# Editing a minibinder against an Acidobacteriota DUF1579 protein

The starting design was a 64-residue minibinder that laid its first helix across the strands of a DUF1579 domain-containing protein from Acidobacteriota.

Target: MESAMLSVKCQTRRASLGGALLLLAASFGLPAQGGFAQSAAGQRARPCAERPEARQFDFWVGEWDEEVGNKKARTNSVQLILGDCVVLENWAGAGGMNGKSFNFYNAAARKWHQTWVDDRGGVLEFAGEFKDGAMRFAGEASHSDGTKMTQRLTFFPLEKDRVRQLWEQSNDGGKTWAVVFDGVYLRKKPS

Starting design: MIDVKKLDAKKLDASDMTFLEFYLFNLEVELDELDPDDPANRDERRELSEAIDIIEDVFEEYDA

Computed backbone of the complex, before any changes:
């Protein structure tokens, strides 16, 4: 990029100021010196795409059918968006409910987060980490009567084409867990 | 199994209904996987059916 050098030489209008300010050597101040990353100029920065932790949920990306028993119950379309910073889930249930979740790695907090919103106005929020071969989310909520509830939501990459989703609830601070949902998504075949 | 007999639709919010939607589906699958002709699972089938009916009534009341 041979910049626009014209203007550079023109900055001399300021030269009226004594010059040497040539430092204008601006010519110099500039190239940030580019640390090595700077010298990869010409490449766009893709911080999420290139951060290993942000890729820990990529096994979930794809088009999925959930079969339980011999029934096709649900579909899920999962994409990377926003420069691969977000794993967007688009879930459609057989009973007509639709929901989406927004999943991302917050590098400052060193945590994964999920927010789910659905067309009843339900909202679920989780924080988590990829550990021991699975994406493990946890959340806490209080019922309107003040009682507390702990939830955990785990995605297991079983195989390239199979993901298990396990959602559990505890009403005793994690001493016992009841299954809310346990299902396996099968990747749709390319047509 | 989660104790559904204490559910009160008047005390639930939309996020609770999200939870119940997923849980109801889970129970329906569990019931569907039991052989309806096997007397050894009769009590389990009845318990699942009762829980399903209770949750369905909660949905009716919540949506009313």
């Amino acid at each position: 990029m041979e910049s626009a050098m014209l203007s550079v030489k023109c900055q001399t209008r300021r030269a009226s100021l004594g010059g040497a300010l040539l430092l204008l050597a601006a010519s110099f101040g500039l190239p940030a010196q580019g640390g090595f990353a700077q010298s990869a100029a010409g490449q766009r920065a893709r911080p999420c795409a290139e951060r290993p932790e942000a890729r820990q949920f990529d096994f979930w990306v794809g088009e999925w059918d959930e079969e339980v028993g011999n029934k096709k119950a649900r579909t899920n379309s999962v994409q990377l968006i926003l420069g691969d910073c977000v794993v967007l889930e688009n879930w459609a249930g057989a009973g007509g409910m639709n929901g989406k979740s927004f999943n991302f790695y917050n590098a400052a907090a060193r945590k994964w987060h999920q927010t789910w919103v659905d067309d009843r106005g339900g909202v679920l929020e989780f924080a988590g980490e990829f550990k021991d071969g699975a994406m493990r989310f946890a959340g806490e909520a209080s019922h309107s009567d003040g009682t507390k509830m702990t939830q955990r939501l785990t995605f297991f990459p079983l195989e390239k084409d199979r993901v298990r989703q396990l959602w559990e609830q505890s009403n005793d601070g994690g001493k016992t867990w009841a299954v809310v949902f346990d299902g396996v998504y099968l990747r749709k075949k390319p047509s | 199994m989660i104790d559904v007999k204490k559910l009160d639709a008047k005390k639930l919010d939309a996020s609770d209904m999200t939870f119940l939607e997923f849980y109801l589906f889970n129970l329906e699958v569990e019931l569907d996987e039991l052989d309806p002709d096997d007397p050894a699972n009769r009590d389990e089938r009845r318990e699942l059916s009762e829980a399903i009916d209770i949750i369905e009534d909660v949905f009716e009341e919540y949506d009313a």

The binder's Thr18, Phe19 and Phe22 met an aromatic patch including target Trp91, Trp116 and Trp167, while its second helix reached Arg120 in a target loop. All structures and binding outcomes here were computed, not measured. Each mutant was made from the best design so far, called the parent.

## Glu21Asn/Asp63Ser

Glu21, in helix 1, rested against target Met97, and Asp63, in helix 2, formed a salt bridge with target Arg120. With Glu21Asn/Asp63Ser present, predicted binding appeared diminished. Asn21 kept its contact, but Ser63 and Phe59 both lost the arginine. The broken charge pair was a plausible cause, though neither edit was tested alone.

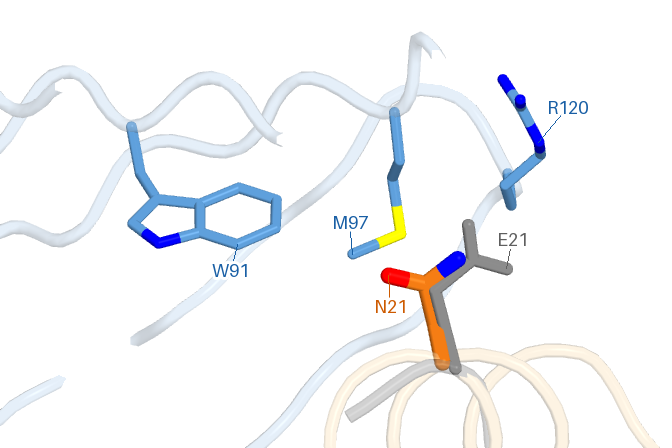
Glu21Asn near target Trp91, Met97 and Arg120, with the old side chain gray, the new one orange and target residues blue. Each close-up shows one of several predicted models, with close polar atoms joined by dashes; the description keeps to bonds found in a majority of the models.

## Phe19Tyr/Phe25Glu

In helix 1, Phe19 touched target Trp167, Gln169 and Val180, and Phe25 touched target Val68, Ala73, Arg74 and Phe181. Against the parent, Phe19Tyr/Phe25Glu likely tied on predicted binding. Tyr19 hydrogen-bonded to target Gln151, and Glu25 paired with target Arg74. These bonds may only have repaid the cost of taking polar groups out of water.

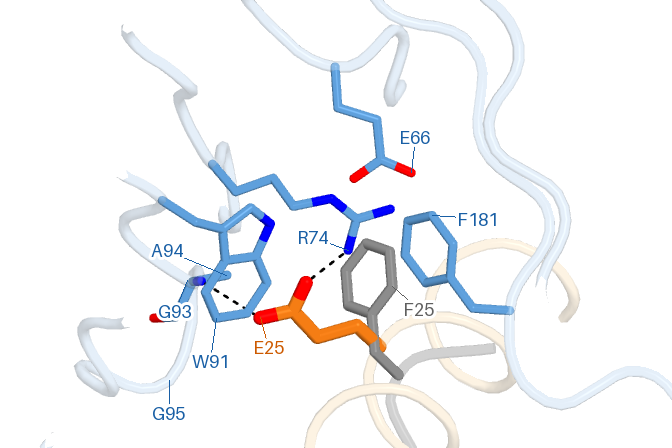
Phe25Glu near target Arg74, Trp91 and Ala94.

## Phe25Asn

This edit put a small amide in place of the ring lying against target Val68, Ala73, Arg74 and Phe181. The mutant was modelled to bind no differently. Asn25 kept only the arginine contact, suggesting that the ring was dispensable.

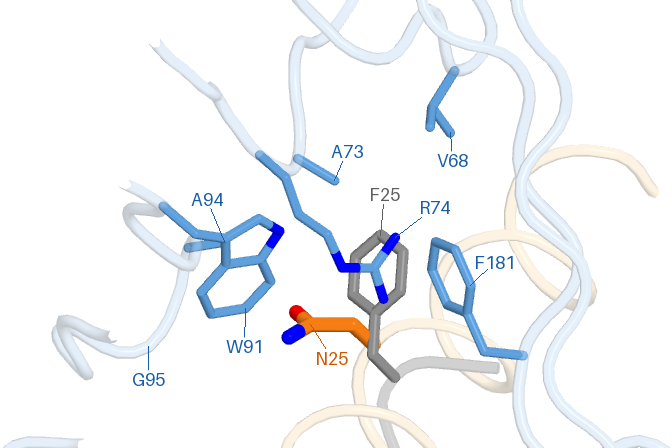
Phe25Asn near target Val68, Arg74 and Phe181.

## Phe22Gln

Phe22, in helix 1, sat among target Arg74, Trp91, Trp116, Trp167 and Phe181. Predicted affinity for Phe22Gln fell below the parent's. Gln22 hydrogen-bonded to the arginine but lost target Trp116 and Phe181. A polar amide was probably a poor substitute for a ring in this aromatic pocket.

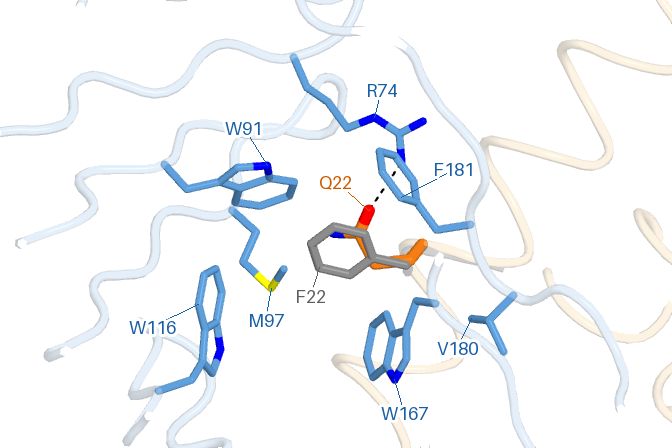
Phe22Gln among target Arg74, Trp91, Trp116 and Trp167.

## Phe59Leu

Phe59, in helix 2, leaned on target Arg120. Phe59Leu left computed binding unchanged. Leu59 hardly reached the arginine, but the binder's Ala14, Met17 and Glu21 now met it, perhaps compensating.

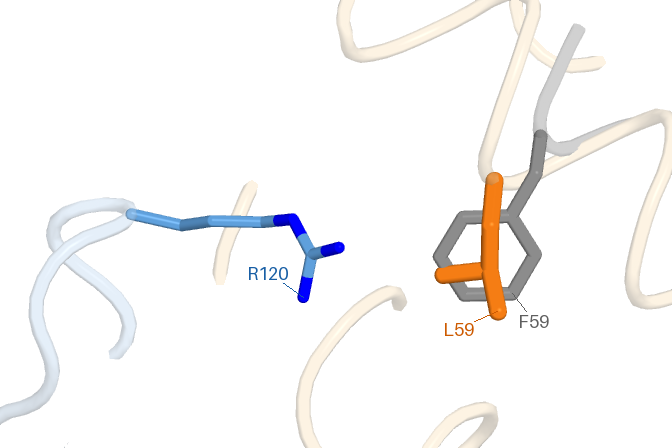
Phe59Leu beside target Arg120.

## Asp63Glu

This edit lengthened the acid paired with target Arg120. In its presence, predicted binding appeared unaffected. Glu63 kept the salt bridge, suggesting that charge mattered more than length.

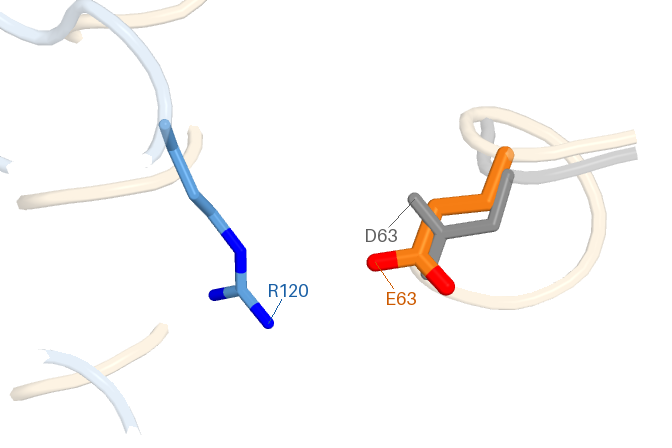
Asp63Glu beside target Arg120.

## Tyr23Met/Tyr62Glu

Tyr23, in helix 1, lay against target Val180, while Tyr62, in helix 2, grazed target Arg120. Against the parent, Tyr23Met/Tyr62Glu likely lost heavily on predicted binding. The mutant could not be placed reliably on the target, so contacts could neither explain the loss nor assign it to one edit.

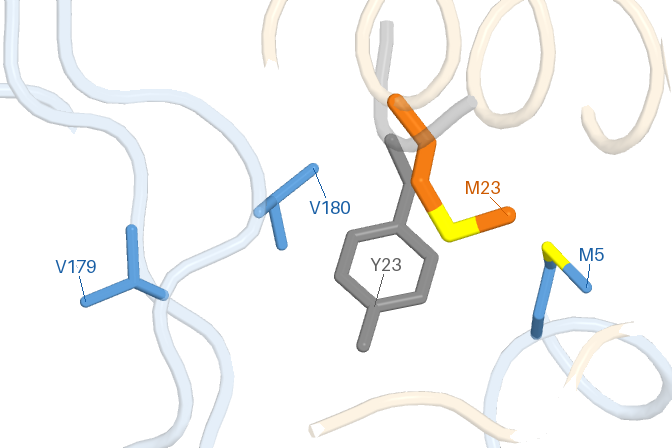
Tyr23Met near target Val179 and Val180.

## Tyr23Glu

Here the tyrosine resting on target Val180 was changed alone. The Tyr23Glu mutant was predicted to bind far worse. Glu23 scarcely met the valine, and the binder's Asn26 lost it too. A charge probably suited this nonpolar spot poorly, and the ring may also have helped seat the helix.

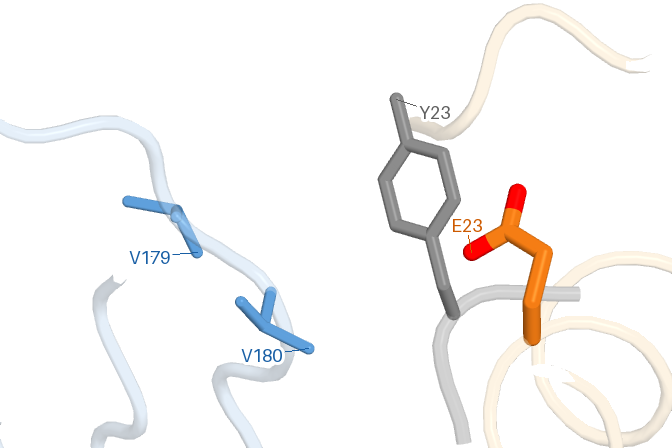
Tyr23Glu near target Val179 and Val180.

## Asn26Thr/Asp32Ser

Further along helix 1, Asn26 touched target Val180 and Phe181, and Asp32 touched target Lys71. Asn26Thr/Asp32Ser retained the parent's predicted affinity. Thr26 hydrogen-bonded to the valine's backbone, while Ser32 only brushed target Val68 and Gly69. Small gains and losses may have cancelled.

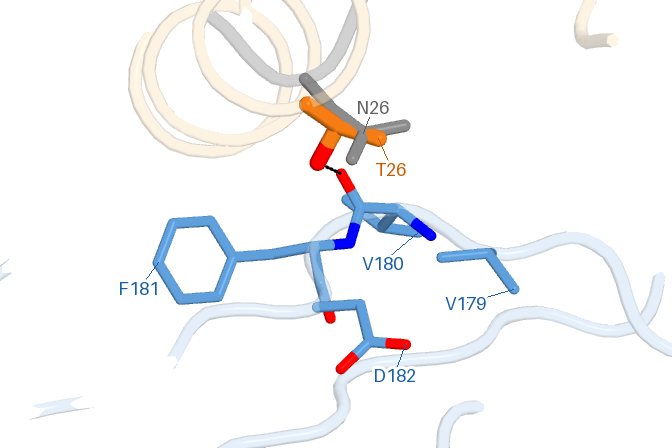
Asn26Thr near target Val180, Phe181 and Asp182.

## Phe59Ile

The Phe59 ring against target Arg120 was replaced with a branched aliphatic side chain. Phe59Ile strengthened predicted binding, and this mutant became the parent. Ile59 made little contact, but the binder's Ala14, Met17 and Tyr62 gathered around the arginine. Removing the ring may have let them close in, but leucine had caused a similar rearrangement without a gain, so the contacts did not explain isoleucine's advantage.

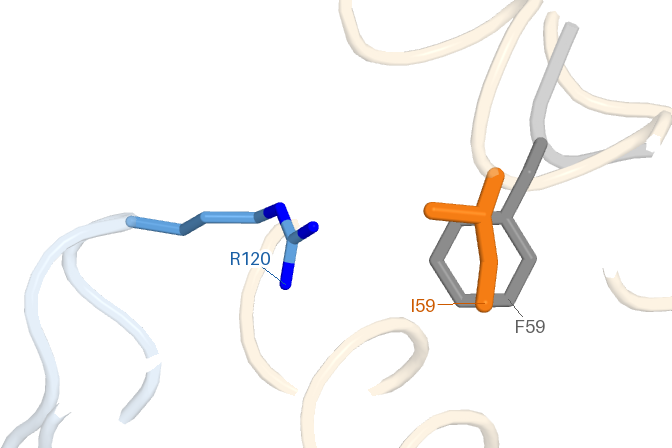
Phe59Ile beside target Arg120.

## Thr18Phe/Phe19Tyr

In the new parent's first helix, Thr18 touched target Trp116 and hydrogen-bonded to target Asp118, while Phe19 met target Gln169 and Val180. With Thr18Phe/Phe19Tyr, modelled binding appeared diminished. Phe18 reached widely into the aromatic patch but gave up the hydrogen bond, and Tyr19 kept only the valine. The binder's Ser15 also lost its bond to the backbone of target Val123, and Glu21 its salt bridge to target Arg120. Added bulk may have displaced these polar anchors.

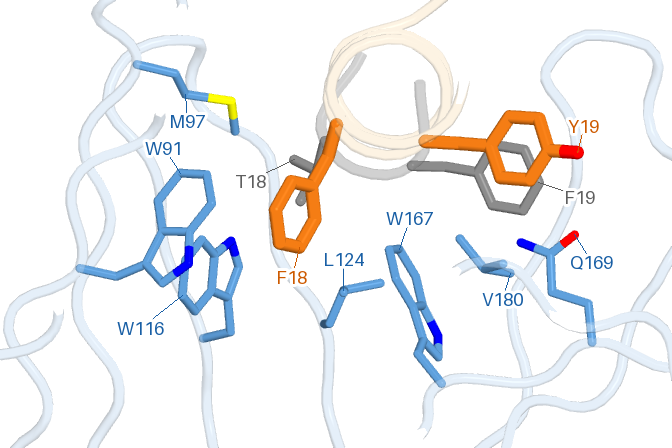
Thr18Phe/Phe19Tyr among target Trp91, Trp116, Trp167 and Val180.

## Asp32Tyr

Asp32 lay against Lys71 in a target loop. Compared with the parent, Asp32Tyr likely tied on computed binding. Tyr32 met target Val68 and Gly69 instead, and the binder shifted, apparently trading one loop contact for another of similar worth.

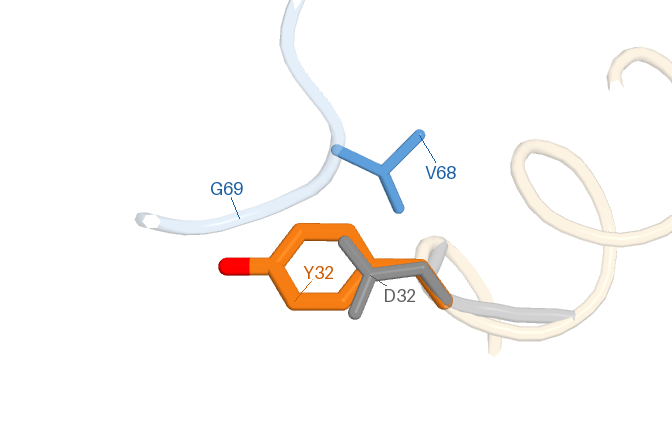
Asp32Tyr near target Val68 and Gly69, with the old binder laid onto the new pose.

## Tyr23Ile/Asp63Ser

Tyr23 still covered target Val180, and Asp63 still paired with target Arg120. For Tyr23Ile/Asp63Ser, the interface was predicted to bind far worse. No dependable bound arrangement emerged to explain why. Both positions had figured in earlier losses, so either edit could have contributed.

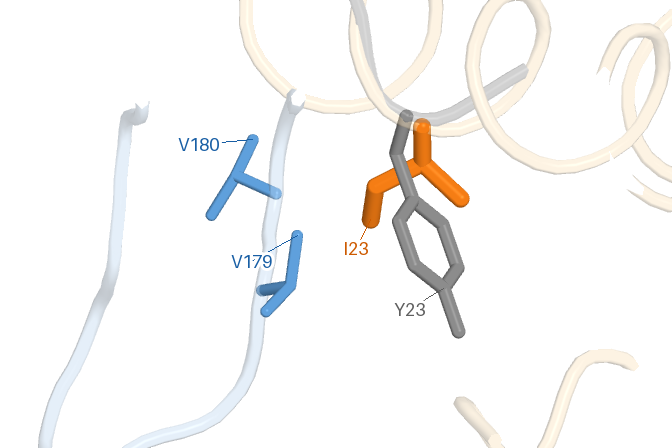
Tyr23Ile near target Val179 and Val180.

## Phe19Val/Phe25Ile

Phe19 contacted target Gln169 and Val180, and Phe25 contacted target Glu66, Val68, Arg74 and Phe181. Predicted affinity improved with Phe19Val/Phe25Ile, and both edits were carried forward. Val19 now met target Trp167 and Val180, and Ile25 met target Trp91 and Phe181. Compact nonpolar side chains may have fitted the target's rings better, although neither edit was isolated.

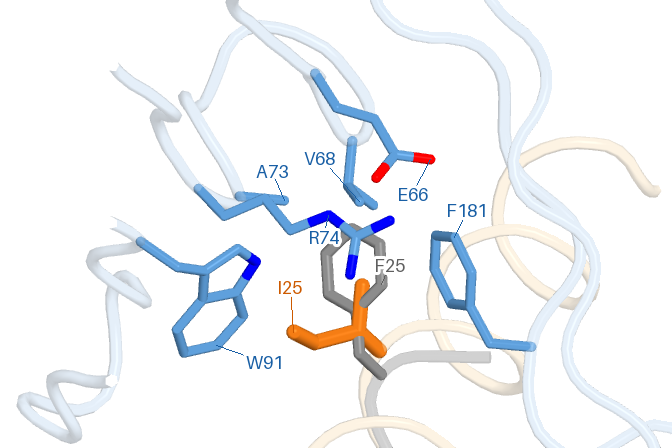
Phe25Ile near target Val68, Arg74, Trp91 and Phe181.

## Glu21Asp

Glu21 touched target Met97 and formed a salt bridge with target Arg120. Glu21Asp left expected binding unchanged and was not kept. Asp21 preserved both interactions, so a shorter acid seemed sufficient.

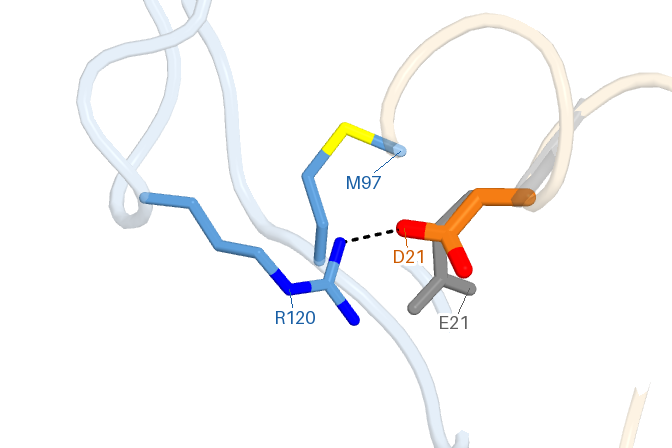
Glu21Asp near target Met97 and Arg120.

## Val29Gly

Val29, in helix 1, rested on Val68 in a target loop. With Val29Gly present, predicted binding appeared enhanced, and the edit was kept. Gly29 only skimmed the loop, but the binder's Asp32 gained contact with target Gly69 and Asn70, hydrogen-bonding to the latter's backbone. Glycine usually destabilizes helices, but here removing a side chain may have let the loop approach.

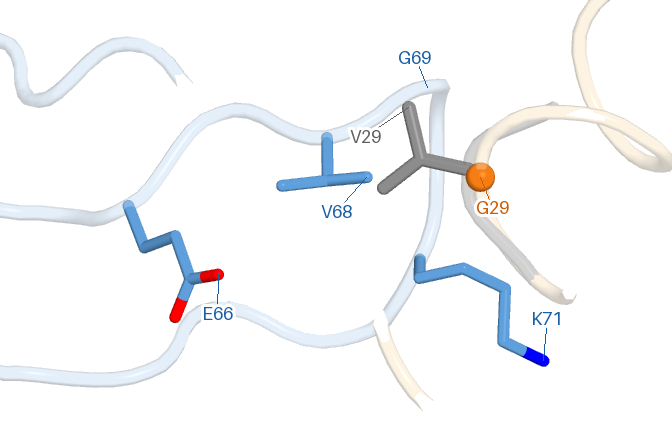
Val29Gly near target Val68, Gly69 and Lys71.

## The resulting design

The best design combined Phe19Val/Phe25Ile/Val29Gly/Phe59Ile. It was predicted to bind far better than the start, with a confidently modelled interface.

Final design: MIDVKKLDAKKLDASDMTVLEFYLINLEGELDELDPDDPANRDERRELSEAIDIIEDVIEEYDA

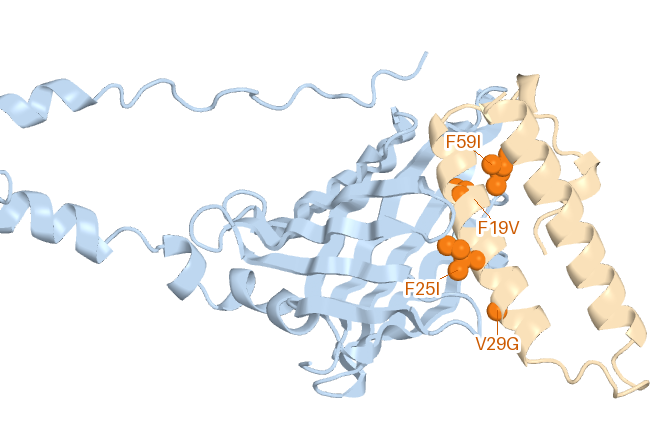
The final complex, with the target pale blue, the binder pale orange and side chains that differ from the start as orange spheres.

## What this target wants from a binder

The predictions favored a helix with aromatic rings at binder positions 22 and 23: phenylalanine among the target's tryptophans and tyrosine against target Val180. Around these, they favored compact nonpolar residues at 19 and 25 as a pair, glycine at 29 facing the target loop, and isoleucine at 59.

The favored design also kept its polar anchors. The binder's Ser15 and Thr18 hydrogen-bonded to target Val123 and Asp118, respectively, and acids at binder positions 21 and 63 paired with target Arg120, where either acid length served. Binder positions 25, 26 and 32 tolerated varied side chains.

The predictions most strongly disfavored mutants lacking Tyr23, despite its modest contact. They also disfavored glutamine at 22 and, on the evidence of paired edits only, a bulky ring at 18 or loss of the acids facing target Arg120.